The surface this binder covers is a mostly helical patch on Alba, a DNA/RNA-binding protein from a Candidatus Bathyarchaeota archaeon. A methionine, two leucines and a phenylalanine make its middle hydrophobic, while polar and charged side chains line its edges.

Target sequence: MEALGEVFIGKKPAMNYVSAALLQLAEKSKICVKARGRMIAKAVTVAEMIKRFNKNIDVESIKIGSEERTAENAGRTRYVSIIEILLSKKEA

The binder is a 116-residue nanobody, which starts as: QVQLQESGGGLVQAGGSLRLSCVASGRTFSDDVVVWFRQAPGKERKFVAAIWDSTIGYAESVKGRFTISRDNAKNTVHLQMNSLKPEDTAVYYCHSNSDSSDDDYWGKGTQVTVSS

Residues are numbered sequentially along each chain, not by an antibody scheme. All structures and outcomes here come from computation, with nothing measured by experiment.

At the start, the nanobody's framework residues Phe37, Phe47 and Trp106 together cover Alba's Met15, Leu22 and Phe53. Among its binding loops, CDR2 rests on Alba's Leu23, and CDR3 reaches Alba's Lys12, Met15, Asn16 and Ser19. Each design mutates the current lead, the best nanobody so far.

## Design 1: I56F, D104S

Ile56 in CDR2 grazes Alba's Leu23 and Glu27, and Asp104 in CDR3 grazes its Pro13 and Met15. With I56F and D104S, would binding remain the same?

Prediction: No, it would decrease sharply. The variant has no reliable placement on Alba, so its contacts cannot show which mutation is responsible.

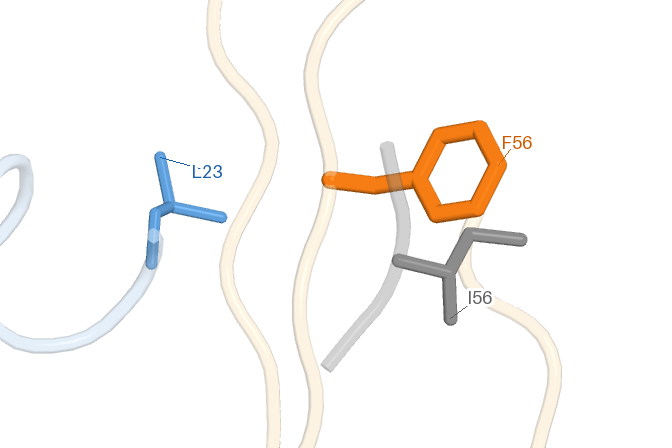
I56F beside Alba's Leu23, with the old side chain gray, the new one orange and target residues blue. Dashes in these pictures mark polar contacts in a single prediction; the text counts only contacts that most of the models share.

## Design 2: V35I, S98E

Val35 in CDR1 lightly touches Alba's Ser19, and Ser98 in CDR3 brushes its Lys12 and Asn16. How does the V35I, S98E variant fare against the current lead?

Prediction: It fares far worse, with no dependable bound structure. Both side chains grow, and there may be little room for them against the helix.

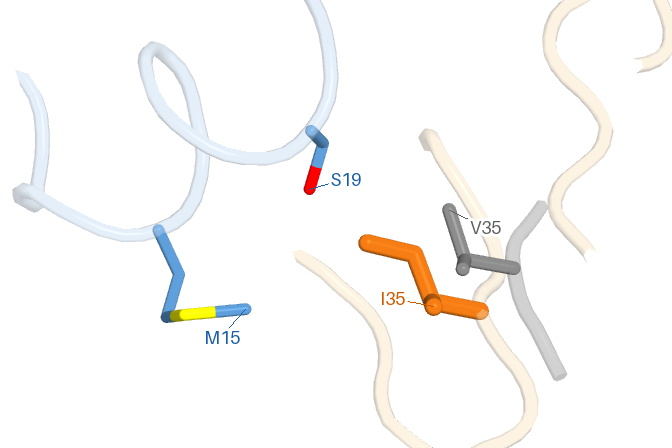
V35I with Alba's Met15 and Ser19.

## Design 3: T55G, D99E

Thr55 in CDR2 rests against Alba's Leu23, while Asp99 in CDR3 makes a backbone hydrogen bond to its Lys12. Does binding rise after T55G and D99E?

Prediction: No, it falls steeply, and the binding geometry becomes uncertain. Glutamate preserves the charge, whereas glycine removes a packing side chain and may loosen CDR2, making T55G the likelier cause.

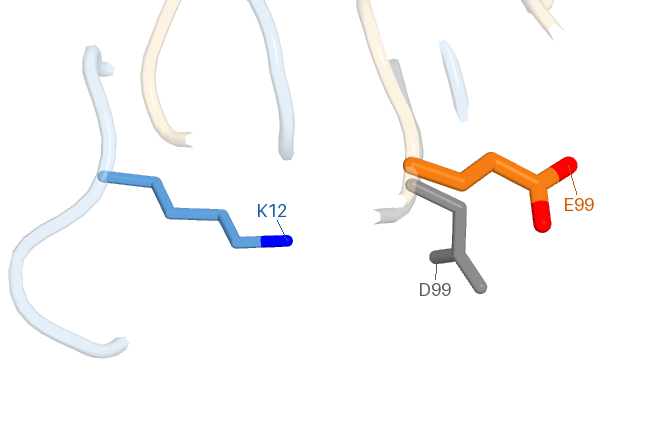
D99E near Alba's Lys12, overlaid on the earlier pose.

## Design 4: A50M, G57W, N97H, D102M

In CDR2, Ala50 sits against Alba's Leu23, and Gly57 skims its Leu23 and Ala26. In CDR3, Asn97 leans on Alba's Asn16 and hydrogen-bonds to its Ser19, while Asp102 skims its Lys12 and Pro13. With A50M, G57W, N97H and D102M, would binding be unchanged?

Prediction: No, it would drop greatly. No convincing complex emerges. Crowding around Alba's Leu23 and loss of the asparagine's hydrogen bond are both plausible causes.

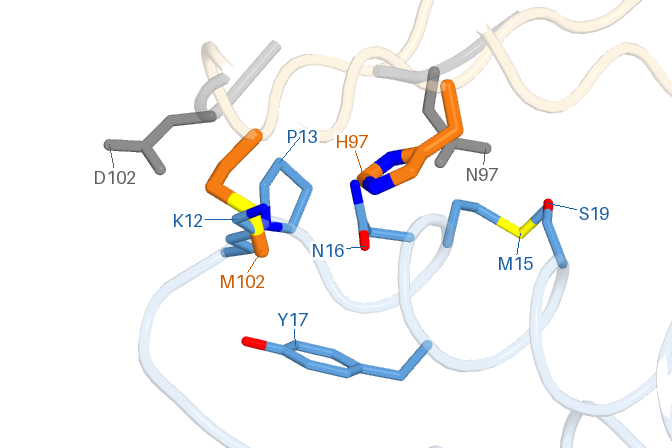
N97H and D102M on the earlier pose, near Alba's Lys12, Pro13, Asn16 and Ser19.

## Design 5: I56V, S98Y, S101D, D104M

The binder's Ser98 and Ser101 brush Alba's Lys12 and Asn16. Its Ile56 lies by Alba's Leu23, and its Asp104 by Alba's Pro13. How does a variant with I56V, S98Y, S101D and D104M fare?

Prediction: It fares much worse and cannot be placed with confidence. Three simultaneous changes might reshape CDR3, although the faint original contacts explain little.

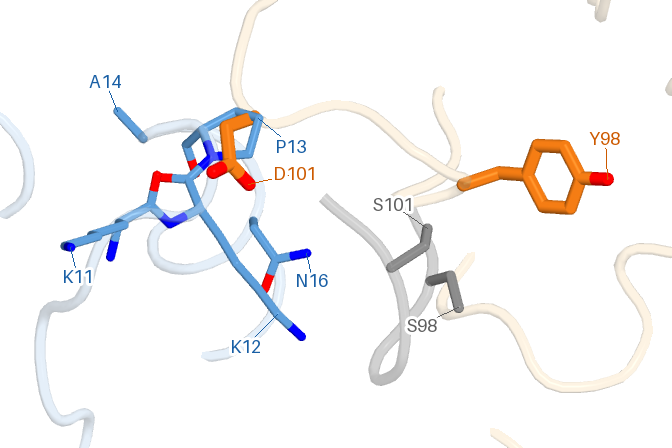
S101D and S98Y on the earlier pose, near Alba's Lys12, Pro13 and Asn16.

## Design 6: V33N, D102L

Val33 in CDR1 just reaches Alba's Ser19 and Leu23, and Asp102 in CDR3 just reaches its Lys12 and Pro13. Do V33N and D102L strengthen binding?

Prediction: No, they weaken it greatly, leaving no clear binding mode. Polar asparagine may suit Alba's Leu23 poorly, and D102L removes a negative charge near a target lysine.

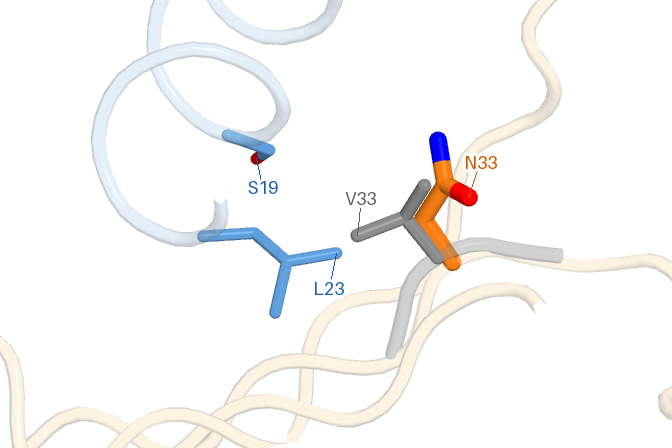
V33N by Alba's Ser19 and Leu23, overlaid on the earlier pose.

## Design 7: A50R, I51L

In CDR2, Ala50 nestles against Alba's Leu23, which neighbouring Ile51 hardly contacts. If A50R and I51L were the only differences from the current lead, would binding hold steady?

Prediction: No, it would decline severely. The complex is too uncertain to read, but a long, charged arginine probably fits badly where a methyl group meets a leucine.

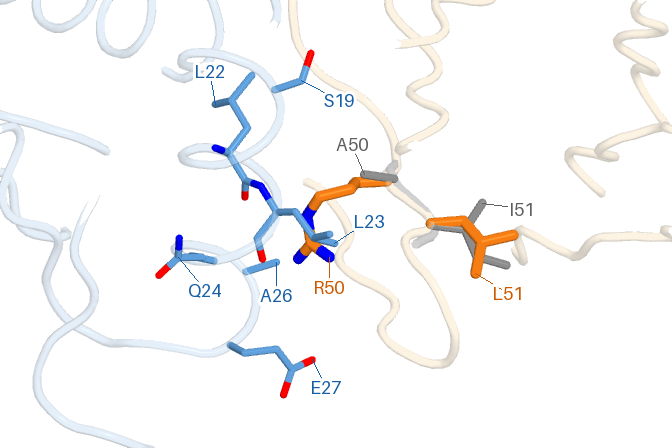
A50R and I51L on the earlier pose, near Alba's Ser19, Leu22 and Leu23.

## Design 8: I56V, D102W

The binder's Ile56 grazes Alba's Leu23 and Glu27, and its Asp102 grazes Alba's Lys12 and Pro13. How does the I56V, D102W variant compare with the current lead?

Prediction: It does far worse, with no settled position on Alba. Hydrophobic replacements for Asp102 keep accompanying losses, suggesting a role for the aspartate, though it never changes alone. The starting sequence remains the current lead.

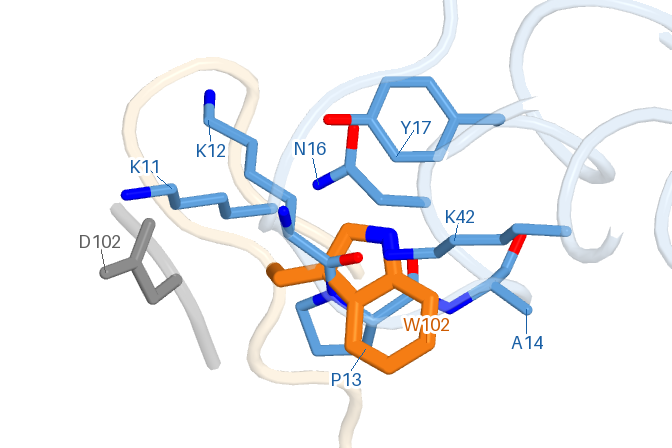
D102W on the earlier pose, near Alba's Lys12, Pro13 and Tyr17.

## Design 9: V33Y, S100E

Val33 in CDR1 makes only glancing contact with Alba's Ser19 and Leu23, as Ser100 in CDR3 does with its Lys12. Does binding rise after V33Y and S100E?

Prediction: Yes, it rises, and this becomes the current lead. Tyr33 lies across Alba's Ser19, Ala20 and Leu23, whereas Glu100 still hardly reaches Alba's Lys12. The ring is the likelier contributor, since it can fill space above the small serine and alanine while meeting the leucine. The gain comes despite the binder's Lys46 now sitting near Alba's like-charged Lys55.

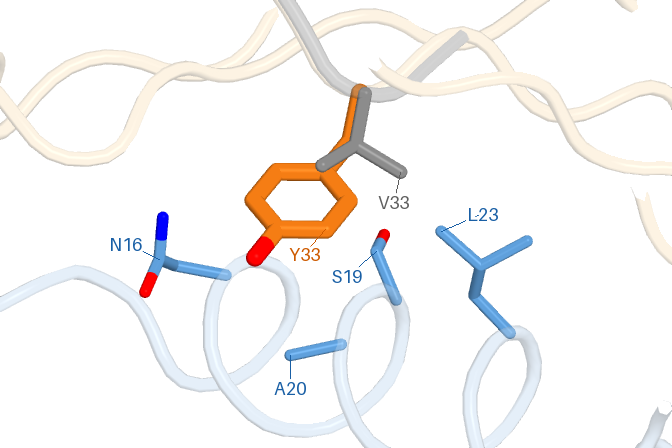
V33Y with Alba's Asn16, Ser19, Ala20 and Leu23.

## Design 10: I56A, S101V

In the new lead, Ile56 still skims Alba's Leu23 and Glu27, and Ser101 in CDR3 skims its Lys12 and Pro13. Would I56A and S101V leave binding the same?

Prediction: No, it would decrease sharply, and no trustworthy arrangement appears. Branched valine might restrict CDR3, but such light contacts do not explain the loss.

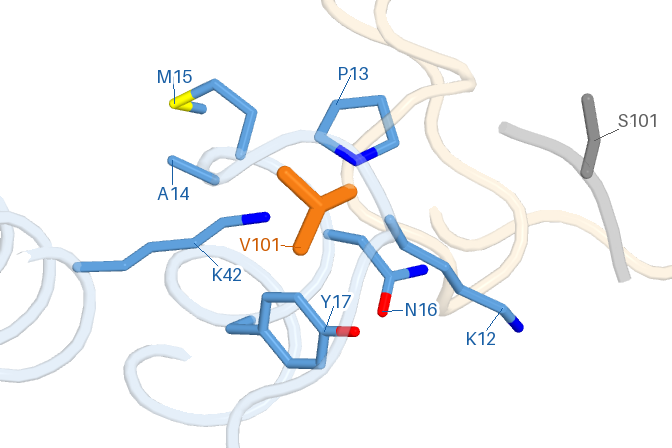
S101V on the earlier pose, near Alba's Lys12, Pro13 and Asn16.

## Design 11: D102F, D104N

Two CDR3 aspartates border the interface, Asp102 by Alba's Lys12 and Pro13, and Asp104 by its Pro13 and Met15. How does the D102F, D104N variant fare?

Prediction: It fares far worse, without a well-defined complex. Removing two negative charges may weaken attraction to this lysine-bearing edge of Alba.

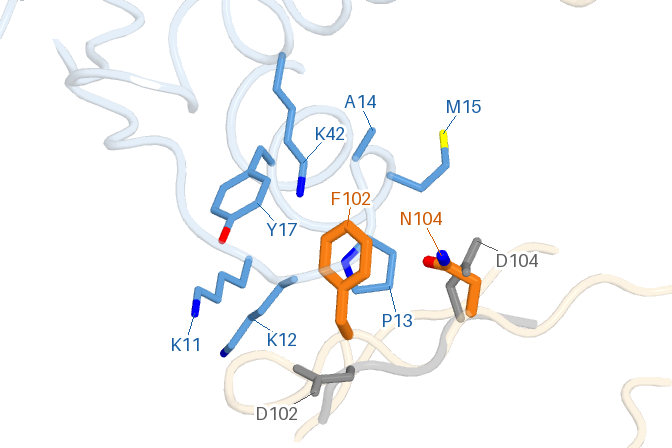
D102F and D104N on the earlier pose, near Alba's Lys12, Pro13 and Met15.

## Design 12: V35Q, N97L

The binder's Asn97 rests on Alba's Asn16 and hydrogen-bonds to both that residue and Ser19, which the binder's Val35 brushes. Does binding improve with V35Q and N97L?

Prediction: No, it falls a long way, and the placement is unreliable. Leucine resembles asparagine in size but its side chain cannot hydrogen-bond, so polar partners may go unsatisfied. The longer glutamine could also crowd the site.

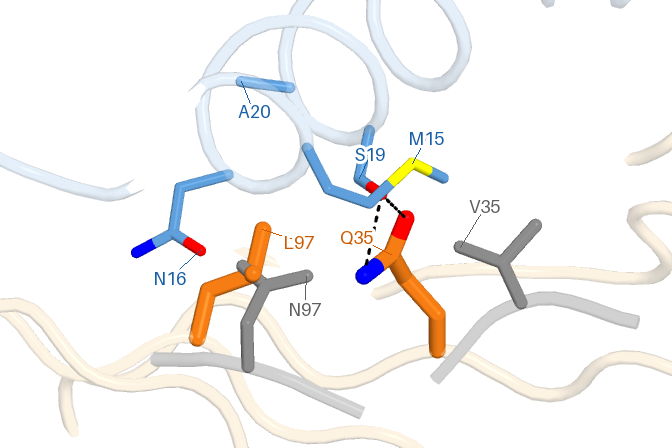
N97L and V35Q with Alba's Met15, Asn16, Ser19 and Ala20.

## Design 13: I56Y, G57V

In CDR2, Ile56 lightly touches Alba's Leu23 and Glu27, and Gly57 its Leu23 and Ala26. With only I56Y and G57V, would binding stay level?

Prediction: No, it would be much weaker, with no credible bound structure. Glycine may allow a backbone shape or a close approach to the helix that valine cannot.

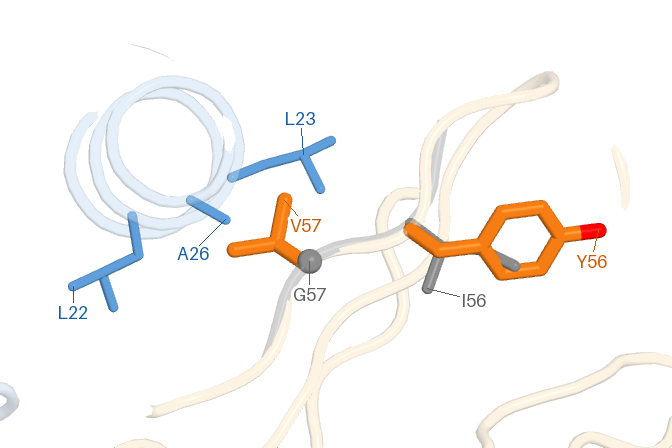
G57V and I56Y on the earlier pose, near Alba's Leu22, Leu23 and Ala26.

## Design 14: G57R, E100R

The binder's Gly57 just reaches Alba's Leu23 and Ala26, and its Glu100 just reaches Alba's Lys12. How does the G57R, E100R variant perform?

Prediction: It performs far worse, and its position on Alba is unresolved. Bulk at position 57 is again suspect, and Arg100 might repel the target lysine.

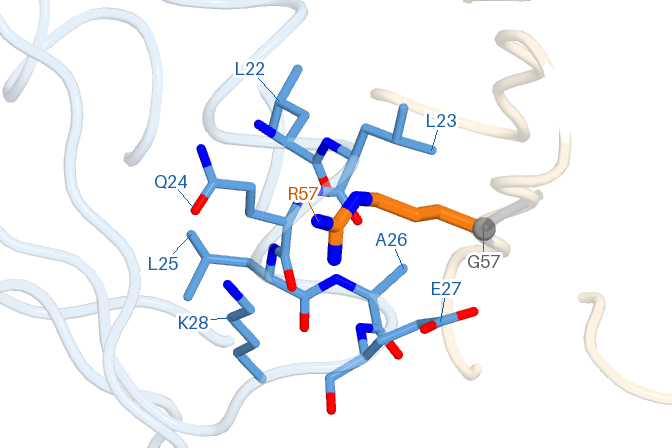
G57R on the earlier pose, near Alba's Leu23, Ala26 and Glu27.

## Design 15: W52F, G57R, S98N, S101A

In CDR2, Trp52 presses on Alba's Leu23, which Gly57 grazes. In CDR3, Ser98 makes a backbone hydrogen bond to Alba's Asn16, and Ser101 brushes its Lys12 and Pro13. Does binding rise after W52F, G57R, S98N and S101A?

Prediction: No, it falls heavily, leaving no dependable contacts to inspect. Every replacement of Gly57 has accompanied a loss, though the smaller ring at position 52 could contribute too.

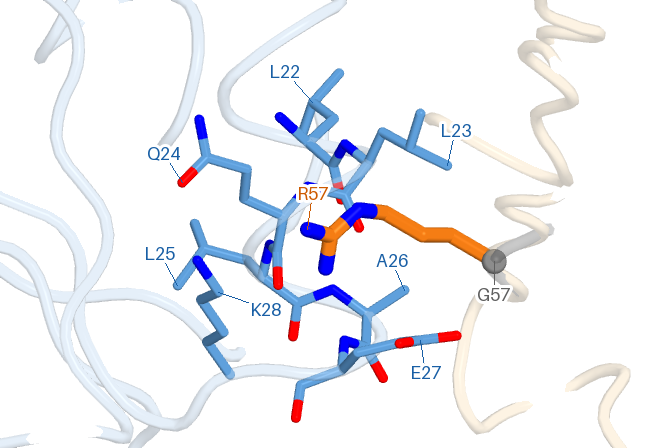
G57R overlaid on the earlier pose, beside Alba's Leu22 through Lys28.

## Design 16: E100Q, D104Y

In CDR3, Glu100 skims Alba's Lys12, and Asp104 skims its Pro13 and Met15. Would binding remain the same with E100Q and D104Y?

Prediction: No, it would decrease greatly, and no clear complex forms. Tyrosine may be too bulky at position 104, but the contacts leave the cause open.

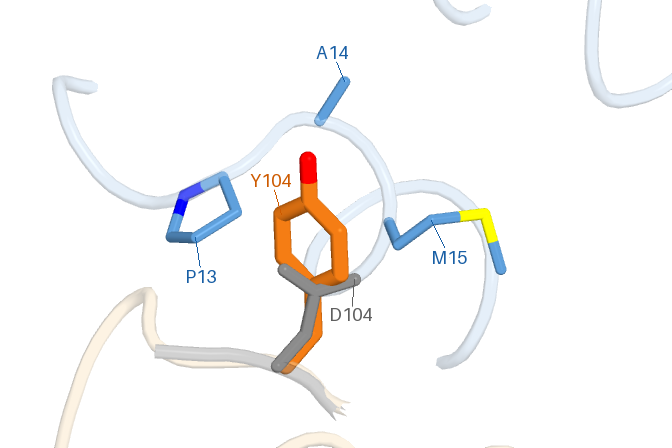
D104Y on the earlier pose, near Alba's Pro13, Ala14 and Met15.

## Design 17: F29I, Y58F, D99E, E100Y

Phe29 in CDR1 has no consistent target contact, and Tyr58 in CDR2 grazes Alba's Ala26. In CDR3, Asp99 makes a backbone hydrogen bond to Alba's Lys12, which Glu100 brushes. How does a variant with F29I, Y58F, D99E and E100Y fare?

Prediction: It fares better and becomes the current lead. Glu99 forms a salt bridge with Alba's Lys12. The binder's Phe58 still grazes Alba's Ala26, while its Ile29 and Tyr100 make no lasting contact. Glutamate's longer reach may help, although four simultaneous mutations prevent assigning credit. D99E also appears in Design 3, which strengthens the suspicion against T55G there.

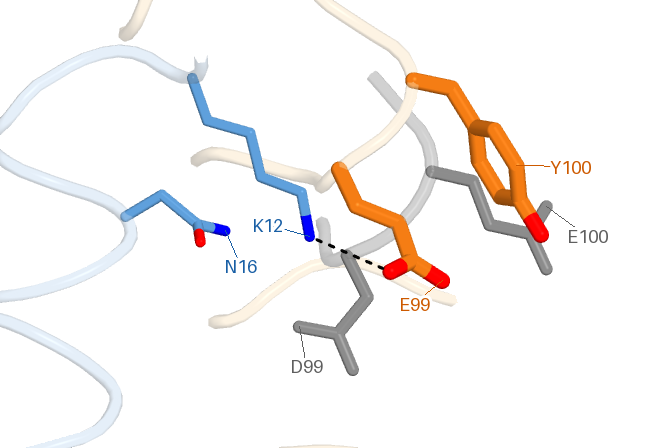
D99E and E100Y with Alba's Lys12 and Asn16.

## Design 18: D53R, D104Q

Asp53 in CDR2 has no persistent contact with Alba, while Asp104 in CDR3 now rests on its Met15. Does binding rise after D53R and D104Q?

Prediction: Yes, it rises, and both mutations carry forward. Gln104 settles against Alba's Pro13, the binder's Lys46 gains contact with Alba's Phe53, and the new Arg53 finds no steady partner. Glutamine may offer enough length to meet the proline ring while staying polar and flexible, though an indirect effect of D53R is possible.

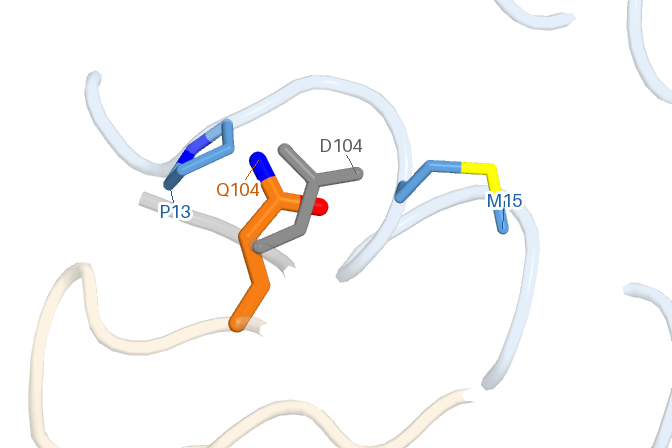
D104Q with Alba's Pro13 and Met15.

## Design 19: I56T, Y100T

The binder's Ile56 lightly touches Alba's Leu23 and Glu27, and its Tyr100 now just reaches Alba's Lys12. If I56T and Y100T were the only differences, would binding remain the same?

Prediction: Yes, about the same, so the current lead stays. Thr56 keeps the same faint contacts, and Thr100 has no stable one. The binder's Glu99 regains a salt bridge to Alba's Lys12, absent in the current lead, and hydrogen-bonds to Alba's Asn16, without evident benefit. Neither replaced side chain seems essential.

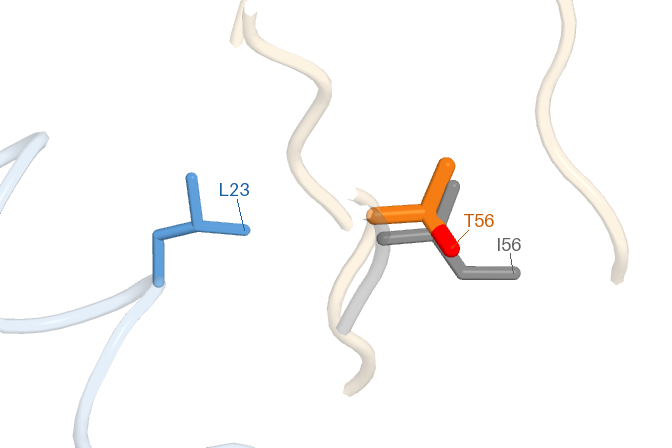
I56T beside Alba's Leu23.

## What this target wants from a binder

The best overall is Design 18, predicted to bind far better than the start. It carries F29I, V33Y, D53R, Y58F, D99E, S100Y and D104Q.

Its sequence: QVQLQESGGGLVQAGGSLRLSCVASGRTISDDYVVWFRQAPGKERKFVAAIWRSTIGFAESVKGRFTISRDNAKNTVHLQMNSLKPEDTAVYYCHSNSEYSDDQYWGKGTQVTVSS

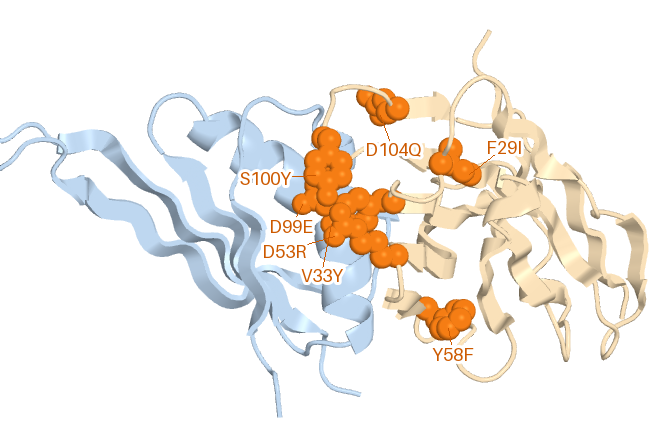
The final complex, with Alba pale blue, the nanobody pale orange and side chains that differ from the start as orange spheres.

The predictions favor aromatic cover for Alba's hydrophobic middle. In the confidently modelled final complex, the binder's Phe37, Phe47, His95 and Trp106 together cover Alba's Met15, Leu22 and Phe53, although no mutation tests them. Around Alba's Leu23, the favored binder has an aromatic ring at 33 and compact residues at Ala50, Thr55 and Gly57, with Val35 against Alba's Ser19.

At the edges, the predictions favor polar partners. The binder's Asn97 hydrogen-bonds to Alba's Asn16 and Ser19, its Glu44 pairs with Alba's Arg52, and its Asp102 and Gln104 rest on Alba's Pro13. Its Glu99 holds Alba's Lys12 through a backbone hydrogen bond, with a salt bridge only in some designs. Binder position 100 accepts varied side chains.

The changes to avoid appear to be added bulk at binder positions 35, 50 and 57, loss of Thr55 or Asn97, and hydrophobic replacements for Asp102. Each is an inference from predictions in which mutations always come in combination.